User: The target is 2,4-dihydroxyhept-2-ene-1,7-dioic acid aldolase from Alphaproteobacteria: MQEATTHFATDDGQKYLTQLCKHFAHKIDVEQTGDRAELRFSCGTGYLQATPDGLSIRARSPGEADLDDTKSVIESHLLRFAFREEPGSLHWQAAG

The starting binder is an antibody Fv: VH: EVQLVQSGAEVKKPGESLKISCKGSGYTFTDHWIGWVRQMPGKGLEWMGIINPRNSDTRYSPSFQGQVTISADKSITTAYLQWSSLKASDTAMYYCARIQYPYVFLYWGQGTLVTVSS VL: DIVMTQTPLSSPVTLGQPASISCRSSQSVEYEFDDIYLSWLQQRPGQPPRLLIYDASNRASGVPDRFSGSGAGTDFTLKISRVEAEDVGVYYCMQELQFPLTFGGGTKVEIK

Backbone model:
């Protein structure tokens, strides 16, 4: 399993967490418990945590190509929902 | 306030080289791609290419591949569009734009008019 | 390449009346998870383009609510509910699904 992490700084972390969960809820397996969520894509799983200073994300996949896909689908939708904040690209770090 | 400020209008002769600039301010320059768009007199918009200033990853429209060079200098937050040998058909307005993910052109420069005539 | 075709080429409109602009793509500009990769731009005379609509229907910041976008697949529409003098200009659709990024040919809105 390979992993990568990132953090999106925002005052609206919980709002985006909820929006992501709602958007994917009938498309993939989504589990949300308060300020935490799991988004289970075919290419991998995103683990999301809303905090007061933003949204922390951990992507986990079987291989490097699947991990890139998992990062991409999460990032693309988060940045779409946060369009009005004019976010830049996320900075992902390899875990380990 | 995000701003993209382009270099001034140019009057050139065929065969001359040219490098025009697009300076970004009010944001983290390396966090956003910059695109270049051509508009020939009386014509529509044409996508020329984009660059990621963080790593210089550059993508060209097939129509412009080999015809221009797109580059960036992140130390002075500036993107460039460059010709080694201008043609009269390069007469146009050239815009830079800051891309909002995925490829939405959210902020635009004021344009640089390039006139190429003998 | 995805070809973007706009109609009409010119739309003369009486002040206060609606205008409707069509954009058709040669292939779908939708991709995974119902995402739509279509934008509308406005170019007033002598000015750079300005983003009006992204994701087919979302107004950019500062765009009046008289502008609305709709559509899916290959067929998209921009509507101006009540045209004002400041709305004179050329409107372009643009697809962002695949390279090369491509624009429609433009629709000129003018006051008659």
């Amino acid at each position: 399993m390979q992993e990568a992490t990132t953090h999106f700084a925002t005052d609206d972390g919980q709002k985006y967490l909820t929006q992501l969960c709602k958007h994917f809820a009938h498309k993939i397996d989504v589990e949300q418990t308060g300020d935490r969520a799991e988004l289970r894509f075919s290419c991998g799983t995103g683990y999301l945590q809303a905090t007061p200073d933003g949204l922390s994300i951990r992507a986990r996949s079987p291989g490097e190509a699947d991990l890139d896909d998992t990062k991409s689908v999460i990032e693309s939708h988060l940045l779409r929902f946060a369009f009005r904040e004019e976010p830049g690209s996320l900075h992902w770090q390899a875990a380990g | 306030e995000v701003q993209l400020v382009q270099s001034g209008a140019e009057v050139k002769k065929p065969g001359e080289s040219l490098k025009i600039s697009c300076k970004g301010s009010g944001y983290t320059f390396t966090d956003h791609w910059i695109g270049w768009v051509r508009q020939m007199p009386g014509k529509g918009l044409e996508w020329m290419g984009i660059i990621n200033p963080r790593n210089s990853d550059t993508r060209y429209s097939p129509s412009f591949q080999g015809q221009v060079t797109i580059s960036a200098d992140k130390s002075i937050t500036t993107a460039y569009l460059q010709w080694s040998s201008l043609k009269a058909s390069d007469t146009a307005m050239y815009y830079c734009a800051r891309i909002q993910y995925p490829y939405v052109f959210l902020y635009w420069g004021q344009g640089t008019l390039v006139t190429v005539s003998s | 390449d995805i070809v973007m075709t706009q109609t009409p080429l010119s739309s003369p409109v009486t002040l206060g009346q609606p205008a409707s602009i069509s954009c058709r793509s040669s292939q779908s500009v939708e991709y995974e998870f119902d995402d739509i990769y279509l934008s509308w731009l406005q170019q007033r005379p002598g000015q750079p383009p300005r983003l009006l609509i992204y994701d087919a229907s979302n107004r950019a910041s500062g765009v009046p609510d008289r502008f609305s976008g709709s559509g899916a697949g290959t067929d998209f529409t921009l509507k101006i509910s009540r045209v004002e003098a400041e709305d004179v200009g050329v409107y372009y659709c643009m697809q962002e699904l695949q390279f090369p990024l491509t624009f429609g040919g433009g629709t000129k809105v003018e006051i008659k």

Where do they meet?

Expert: The site spans helical target residues, including His77, Arg80 and Phe83, and loops around Lys27 and from Glu86 to His91. Numbering is sequential along each chain; antibody residues are marked heavy or light, and the rest are the target's. The structures, and every verdict on how a mutation affects binding, are computed rather than measured.

User: What about histidine in place of heavy Tyr101, with valine in place of light Ile36?

Expert: This candidate is predicted to bind better and becomes the template for further mutations. In CDR-H3, the tyrosine rests against Ser76 and Leu79; the smaller histidine keeps both and adds Glu75, which may suit its polar ring. Light position 36 only grazes Arg80 either way. Neither mutation can be credited alone.

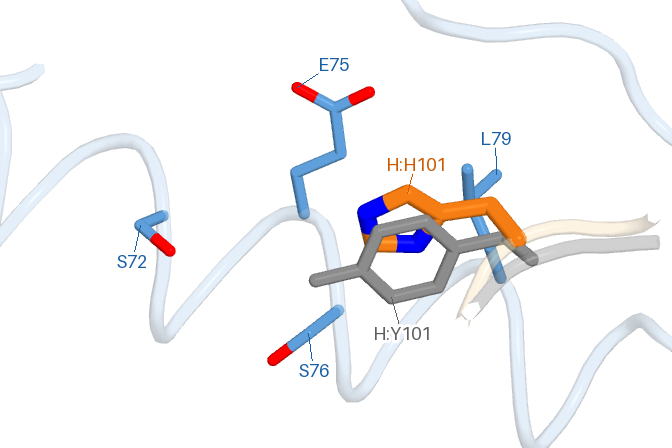
Histidine in place of heavy Tyr101 near Glu75, Ser76 and Leu79, with the old side chain gray, the new one orange and target residues blue. The close-ups each come from a single predicted structure, whose polar contacts are dashed; the text follows the consensus of the predictions, so the two can differ.

User: And histidine in place of heavy Pro102?

Expert: It comes out far behind in the prediction. The proline lies against Arg80, whereas the mutant cannot be placed reliably on the target. Proline's rigid ring may hold CDR-H3 in shape, or histidine may be too bulky here.

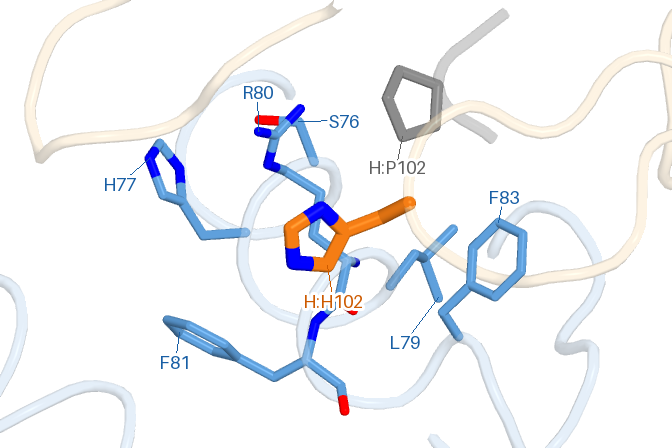
Histidine in place of heavy Pro102, overlaid on the template's pose near Leu79, Arg80 and Phe83.

User: What does alanine in place of heavy Ile99 do?

Expert: It is predicted to boost binding greatly and joins the template. Neither residue makes a lasting target contact. Nearby, heavy Gln100 moves its hydrogen bond from the backbone of Pro87 to that of Phe83, and heavy Arg98 loses its salt bridge with Glu86. The smaller side chain perhaps lets CDR-H3 settle differently.

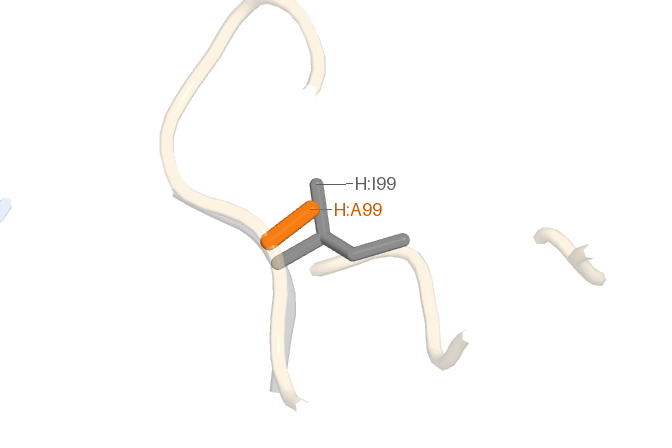
Alanine in place of heavy Ile99, with no target residue close enough to draw.

User: How does asparagine in place of heavy Asp31 fare?

Expert: It is inferior by the score, so aspartate stays. This CDR-H1 position still touches Gly88, pairs backbones with Ser89 and hydrogen-bonds to His91, but a further bond to Ser89 disappears. Elsewhere, light Asp35 gains a salt bridge with Arg80 and light Phe33 leaves Ile28. The target loop may prefer a charged hydrogen-bond acceptor to a neutral amide.

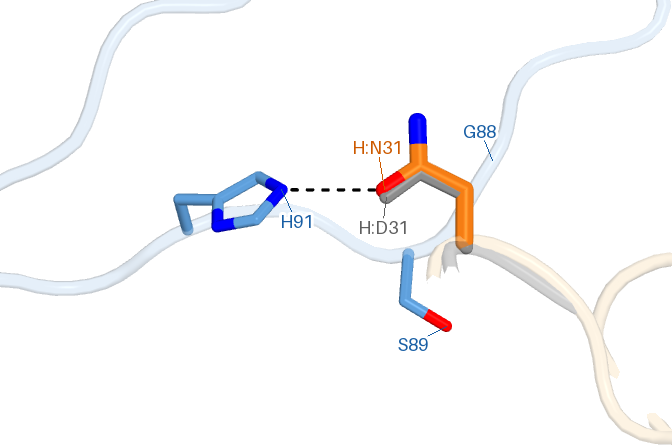
Asparagine in place of heavy Asp31, beside Gly88, Ser89 and His91.

User: Suppose there is methionine in place of heavy Asp31 and isoleucine in place of heavy Leu106?

Expert: That candidate is far less likely to bind, by the model, and has no dependable bound arrangement. Methionine lacks aspartate's hydrogen-bonding oxygens, while isoleucine's earlier branching might disturb leucine's fit against Phe83 and Glu86. Either could be responsible.

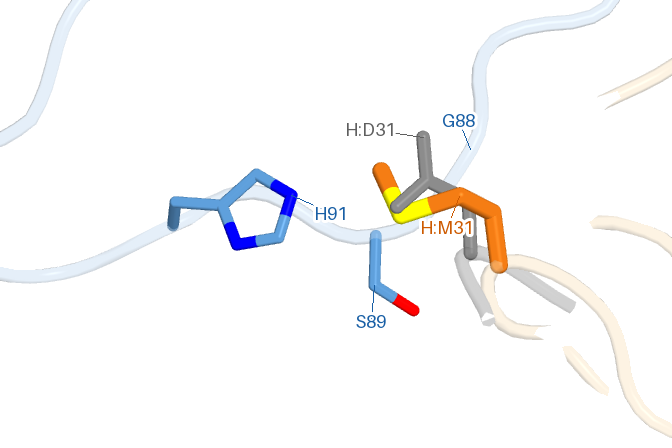
Methionine in place of heavy Asp31, with Gly88, Ser89 and His91.

User: What about glutamate in place of heavy Arg98, plus histidine in place of heavy Val104?

Expert: The pair is predicted to bind far worse, and its position on the target is uncertain. In the template's CDR-H3, the arginine only brushes Glu86 and the valine sits against Phe83. Glutamate might repel Glu86, and histidine might spoil a compact hydrophobic contact, but their effects cannot be separated.

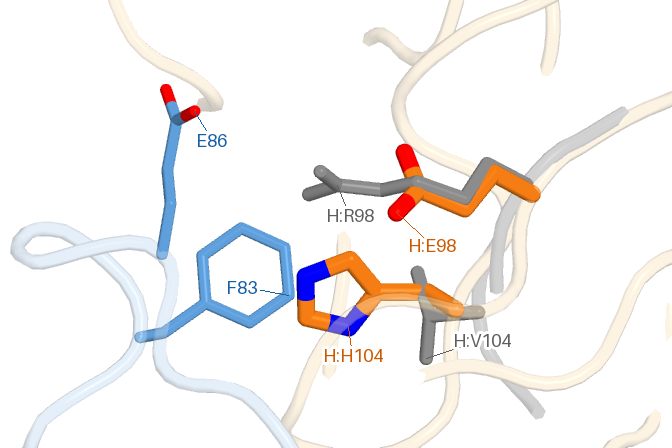
Glutamate in place of heavy Arg98 and histidine in place of heavy Val104, overlaid on the template's pose near Phe83 and Glu86.

User: And glycine in place of light Tyr31?

Expert: This comes out ahead in the prediction and becomes the template. Neither residue steadily touches the target, but light Asp34 trades packing against Lys27 for a hydrogen bond to His26, and heavy Pro102 regains contact with Arg80. Glycine's flexibility may help CDR-L1 position the neighboring residues.

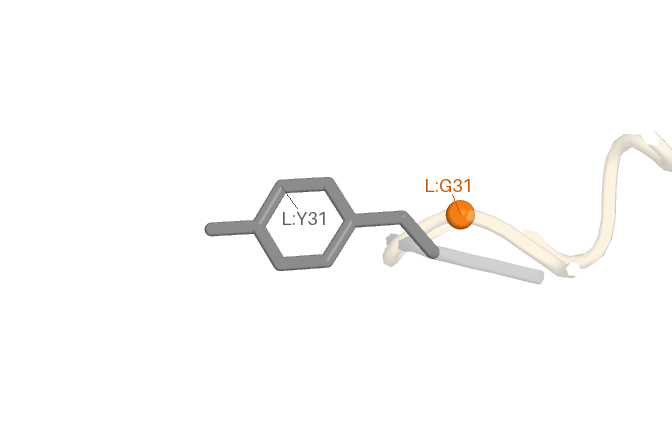
Glycine in place of light Tyr31, with no target residue near enough to show.

User: What happens with tryptophan in place of heavy Gln100?

Expert: It is predicted to diminish binding sharply. Glutamine lies against Phe83 and Glu86 and hydrogen-bonds to the Phe83 backbone. Tryptophan touches Leu79, Arg80 and Phe83 but forfeits that bond, and heavy Arg54 loses its bond to the Ser89 backbone. Extra bulk apparently cannot replace well-placed polar contacts.

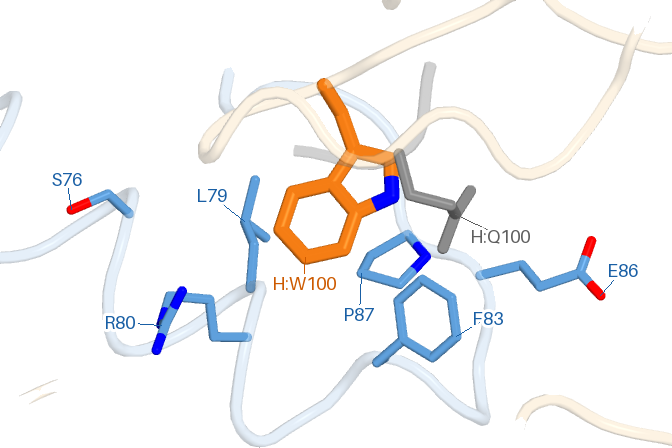
Tryptophan in place of heavy Gln100, among Leu79, Arg80, Phe83 and Glu86.

User: How about glutamate in place of heavy Tyr107?

Expert: By the score it is far inferior. The tyrosine, at the end of CDR-H3, leans on Glu86 and hydrogen-bonds to it. Glutamate holds no stable contact, plausibly because like charges repel. A restored salt bridge between heavy Arg98 and Glu86 does not compensate.

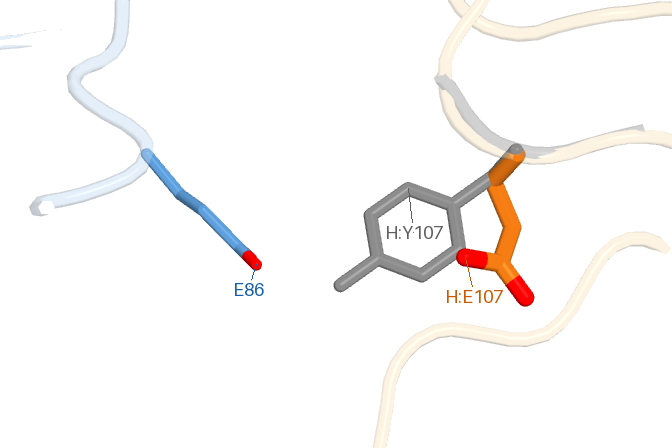
Glutamate in place of heavy Tyr107, near Glu86.

User: And glycine in place of light Asp35?

Expert: The candidate is less likely to bind, by the model. This CDR-L1 aspartate hydrogen-bonds to His23 and His77 and nestles against His77 and Arg80; glycine merely skims Arg80. Bonds from light Asp34 to His26 and light Val36 to Arg80 also go, suggesting that the aspartate helps organize the loop.

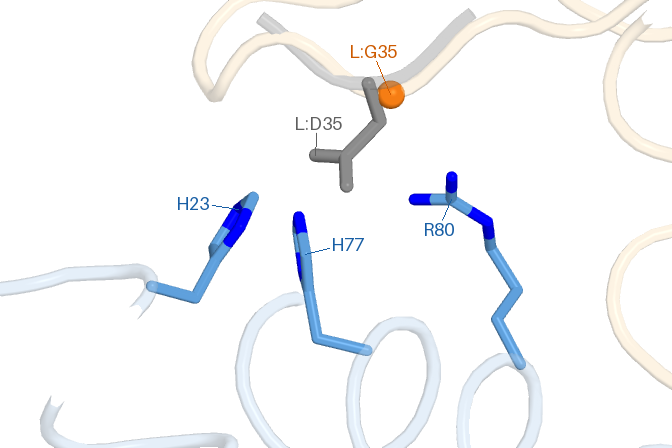
Glycine in place of light Asp35, with His23, His77 and Arg80.

User: What does valine in place of light Glu30 do?

Expert: Predicted binding is about the same, so the template stands. Neither residue engages the target consistently. Light Glu32 gains a backbone hydrogen bond to Lys27 and light Phe33 meets His77, without evident benefit.

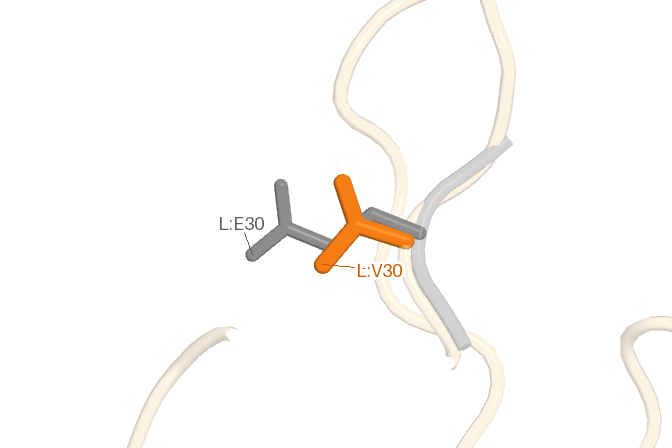
Valine in place of light Glu30, with no target residue within drawing range.

User: What about tryptophan in place of heavy Tyr107?

Expert: It comes out roughly level in the prediction and is not kept. Tryptophan preserves both the packing and the hydrogen bond with Glu86, so an aromatic hydrogen-bond donor seems to be what matters. Heavy Arg98 gains a salt bridge with Glu86, while light Asp34 loses its bond to His26.

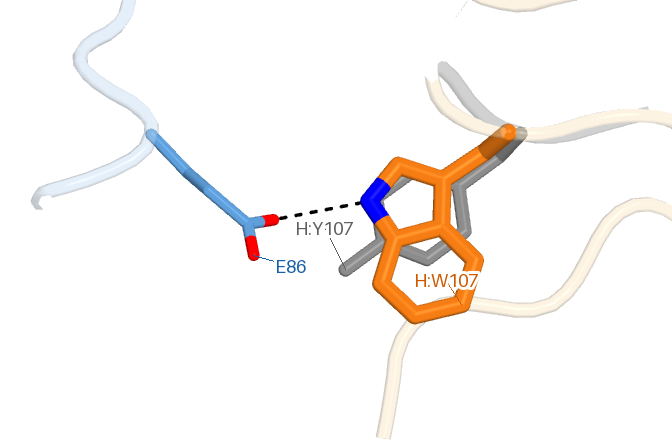
Tryptophan in place of heavy Tyr107, near Glu86.

User: And lysine in place of heavy Asp31, with glutamine in place of light Tyr37?

Expert: Together they are predicted to bind far worse. Lysine keeps the Gly88 contact and backbone pairing with Ser89, but loses aspartate's other bonds to Ser89 and His91. Heavy Arg54 also loses its bonds to Ser89, Leu90 and His91, perhaps repelled by the new positive charge. In CDR-L1, glutamine scarcely reaches Arg80, where tyrosine fits closely, so the blame may be shared.

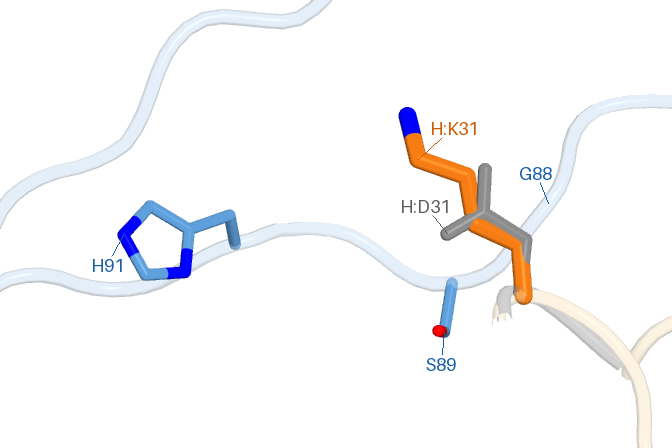
Lysine in place of heavy Asp31, beside Gly88, Ser89 and His91.

User: How do alanine in place of heavy Leu106 and leucine in place of light Ala60 fare?

Expert: They come out behind in the prediction. Alanine gives up the contacts with Phe83 and Glu86, while the new light-chain leucine reaches Phe83 from a previously unengaged position. Light Val36 also loses its bond to Arg80. Covering Phe83 from elsewhere seems an incomplete substitute, though neither mutation is isolated.

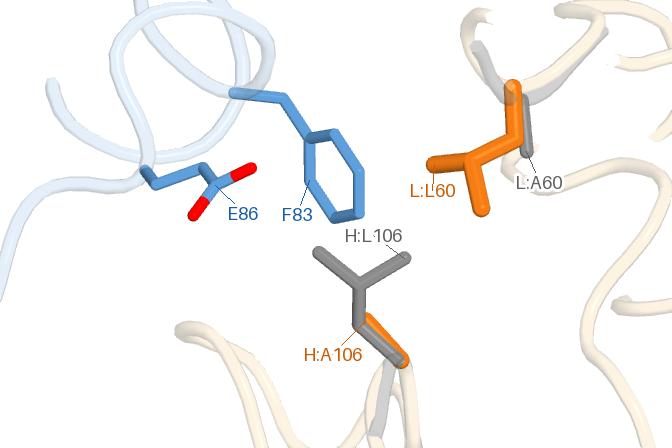
Alanine in place of heavy Leu106 and leucine in place of light Ala60, near Phe83 and Glu86.

User: What about proline in place of light Val36?

Expert: It is about equal by the score, and valine stays. The backbone hydrogen bond to Arg80 survives, which may explain the tolerance, although bonds from heavy Gln100 to Phe83 and light Asp34 to His26 are lost.

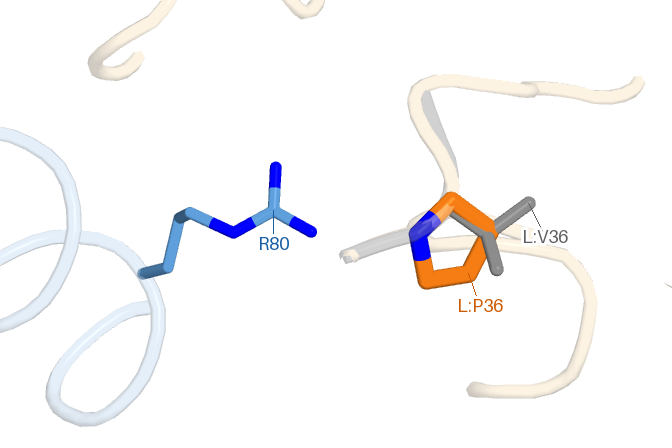
Proline in place of light Val36, beside Arg80.

User: Which design is best overall?

Expert: The template carrying heavy Ala99 and heavy His101, with light Gly31 and light Val36, is predicted to bind far better than the start and has a confidently modelled interface: VH: EVQLVQSGAEVKKPGESLKISCKGSGYTFTDHWIGWVRQMPGKGLEWMGIINPRNSDTRYSPSFQGQVTISADKSITTAYLQWSSLKASDTAMYYCARAQHPYVFLYWGQGTLVTVSS VL: DIVMTQTPLSSPVTLGQPASISCRSSQSVEGEFDDVYLSWLQQRPGQPPRLLIYDASNRASGVPDRFSGSGAGTDFTLKISRVEAEDVGVYYCMQELQFPLTFGGGTKVEIK

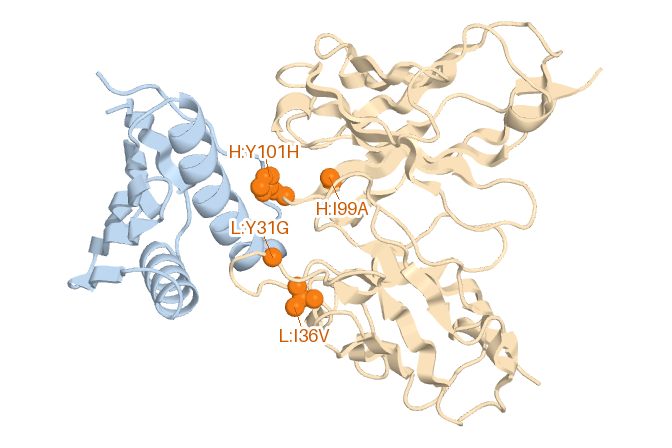
The final complex, with the target pale blue, the binder pale orange and side chains that differ from the start as orange spheres.

User: What does this target want from a binder?

Expert: The predictions favor polar partners for its loop at Ser89 to His91, namely heavy Asp31 and heavy Arg54. Around Phe83 and Glu86, they favor the amide of heavy Gln100, an aromatic donor at heavy 107 and probably the aliphatic heavy Val104 and heavy Leu106, which change only in paired mutations. Light Asp35 supplies an acceptor for His23 and His77, while heavy Pro102 and light Tyr37 flank Arg80. Light Phe33 covers Phe24, Phe41 and Val73, and light Asp55 pairs with Arg80, though both are untested.

Just outside the interface, small residues are favored at heavy 99 and light 31, possibly for loop shape. The predictions argue against tryptophan at heavy 100, histidine at heavy 102, negative charge facing Glu86, and giving up heavy Asp31 or light Asp35.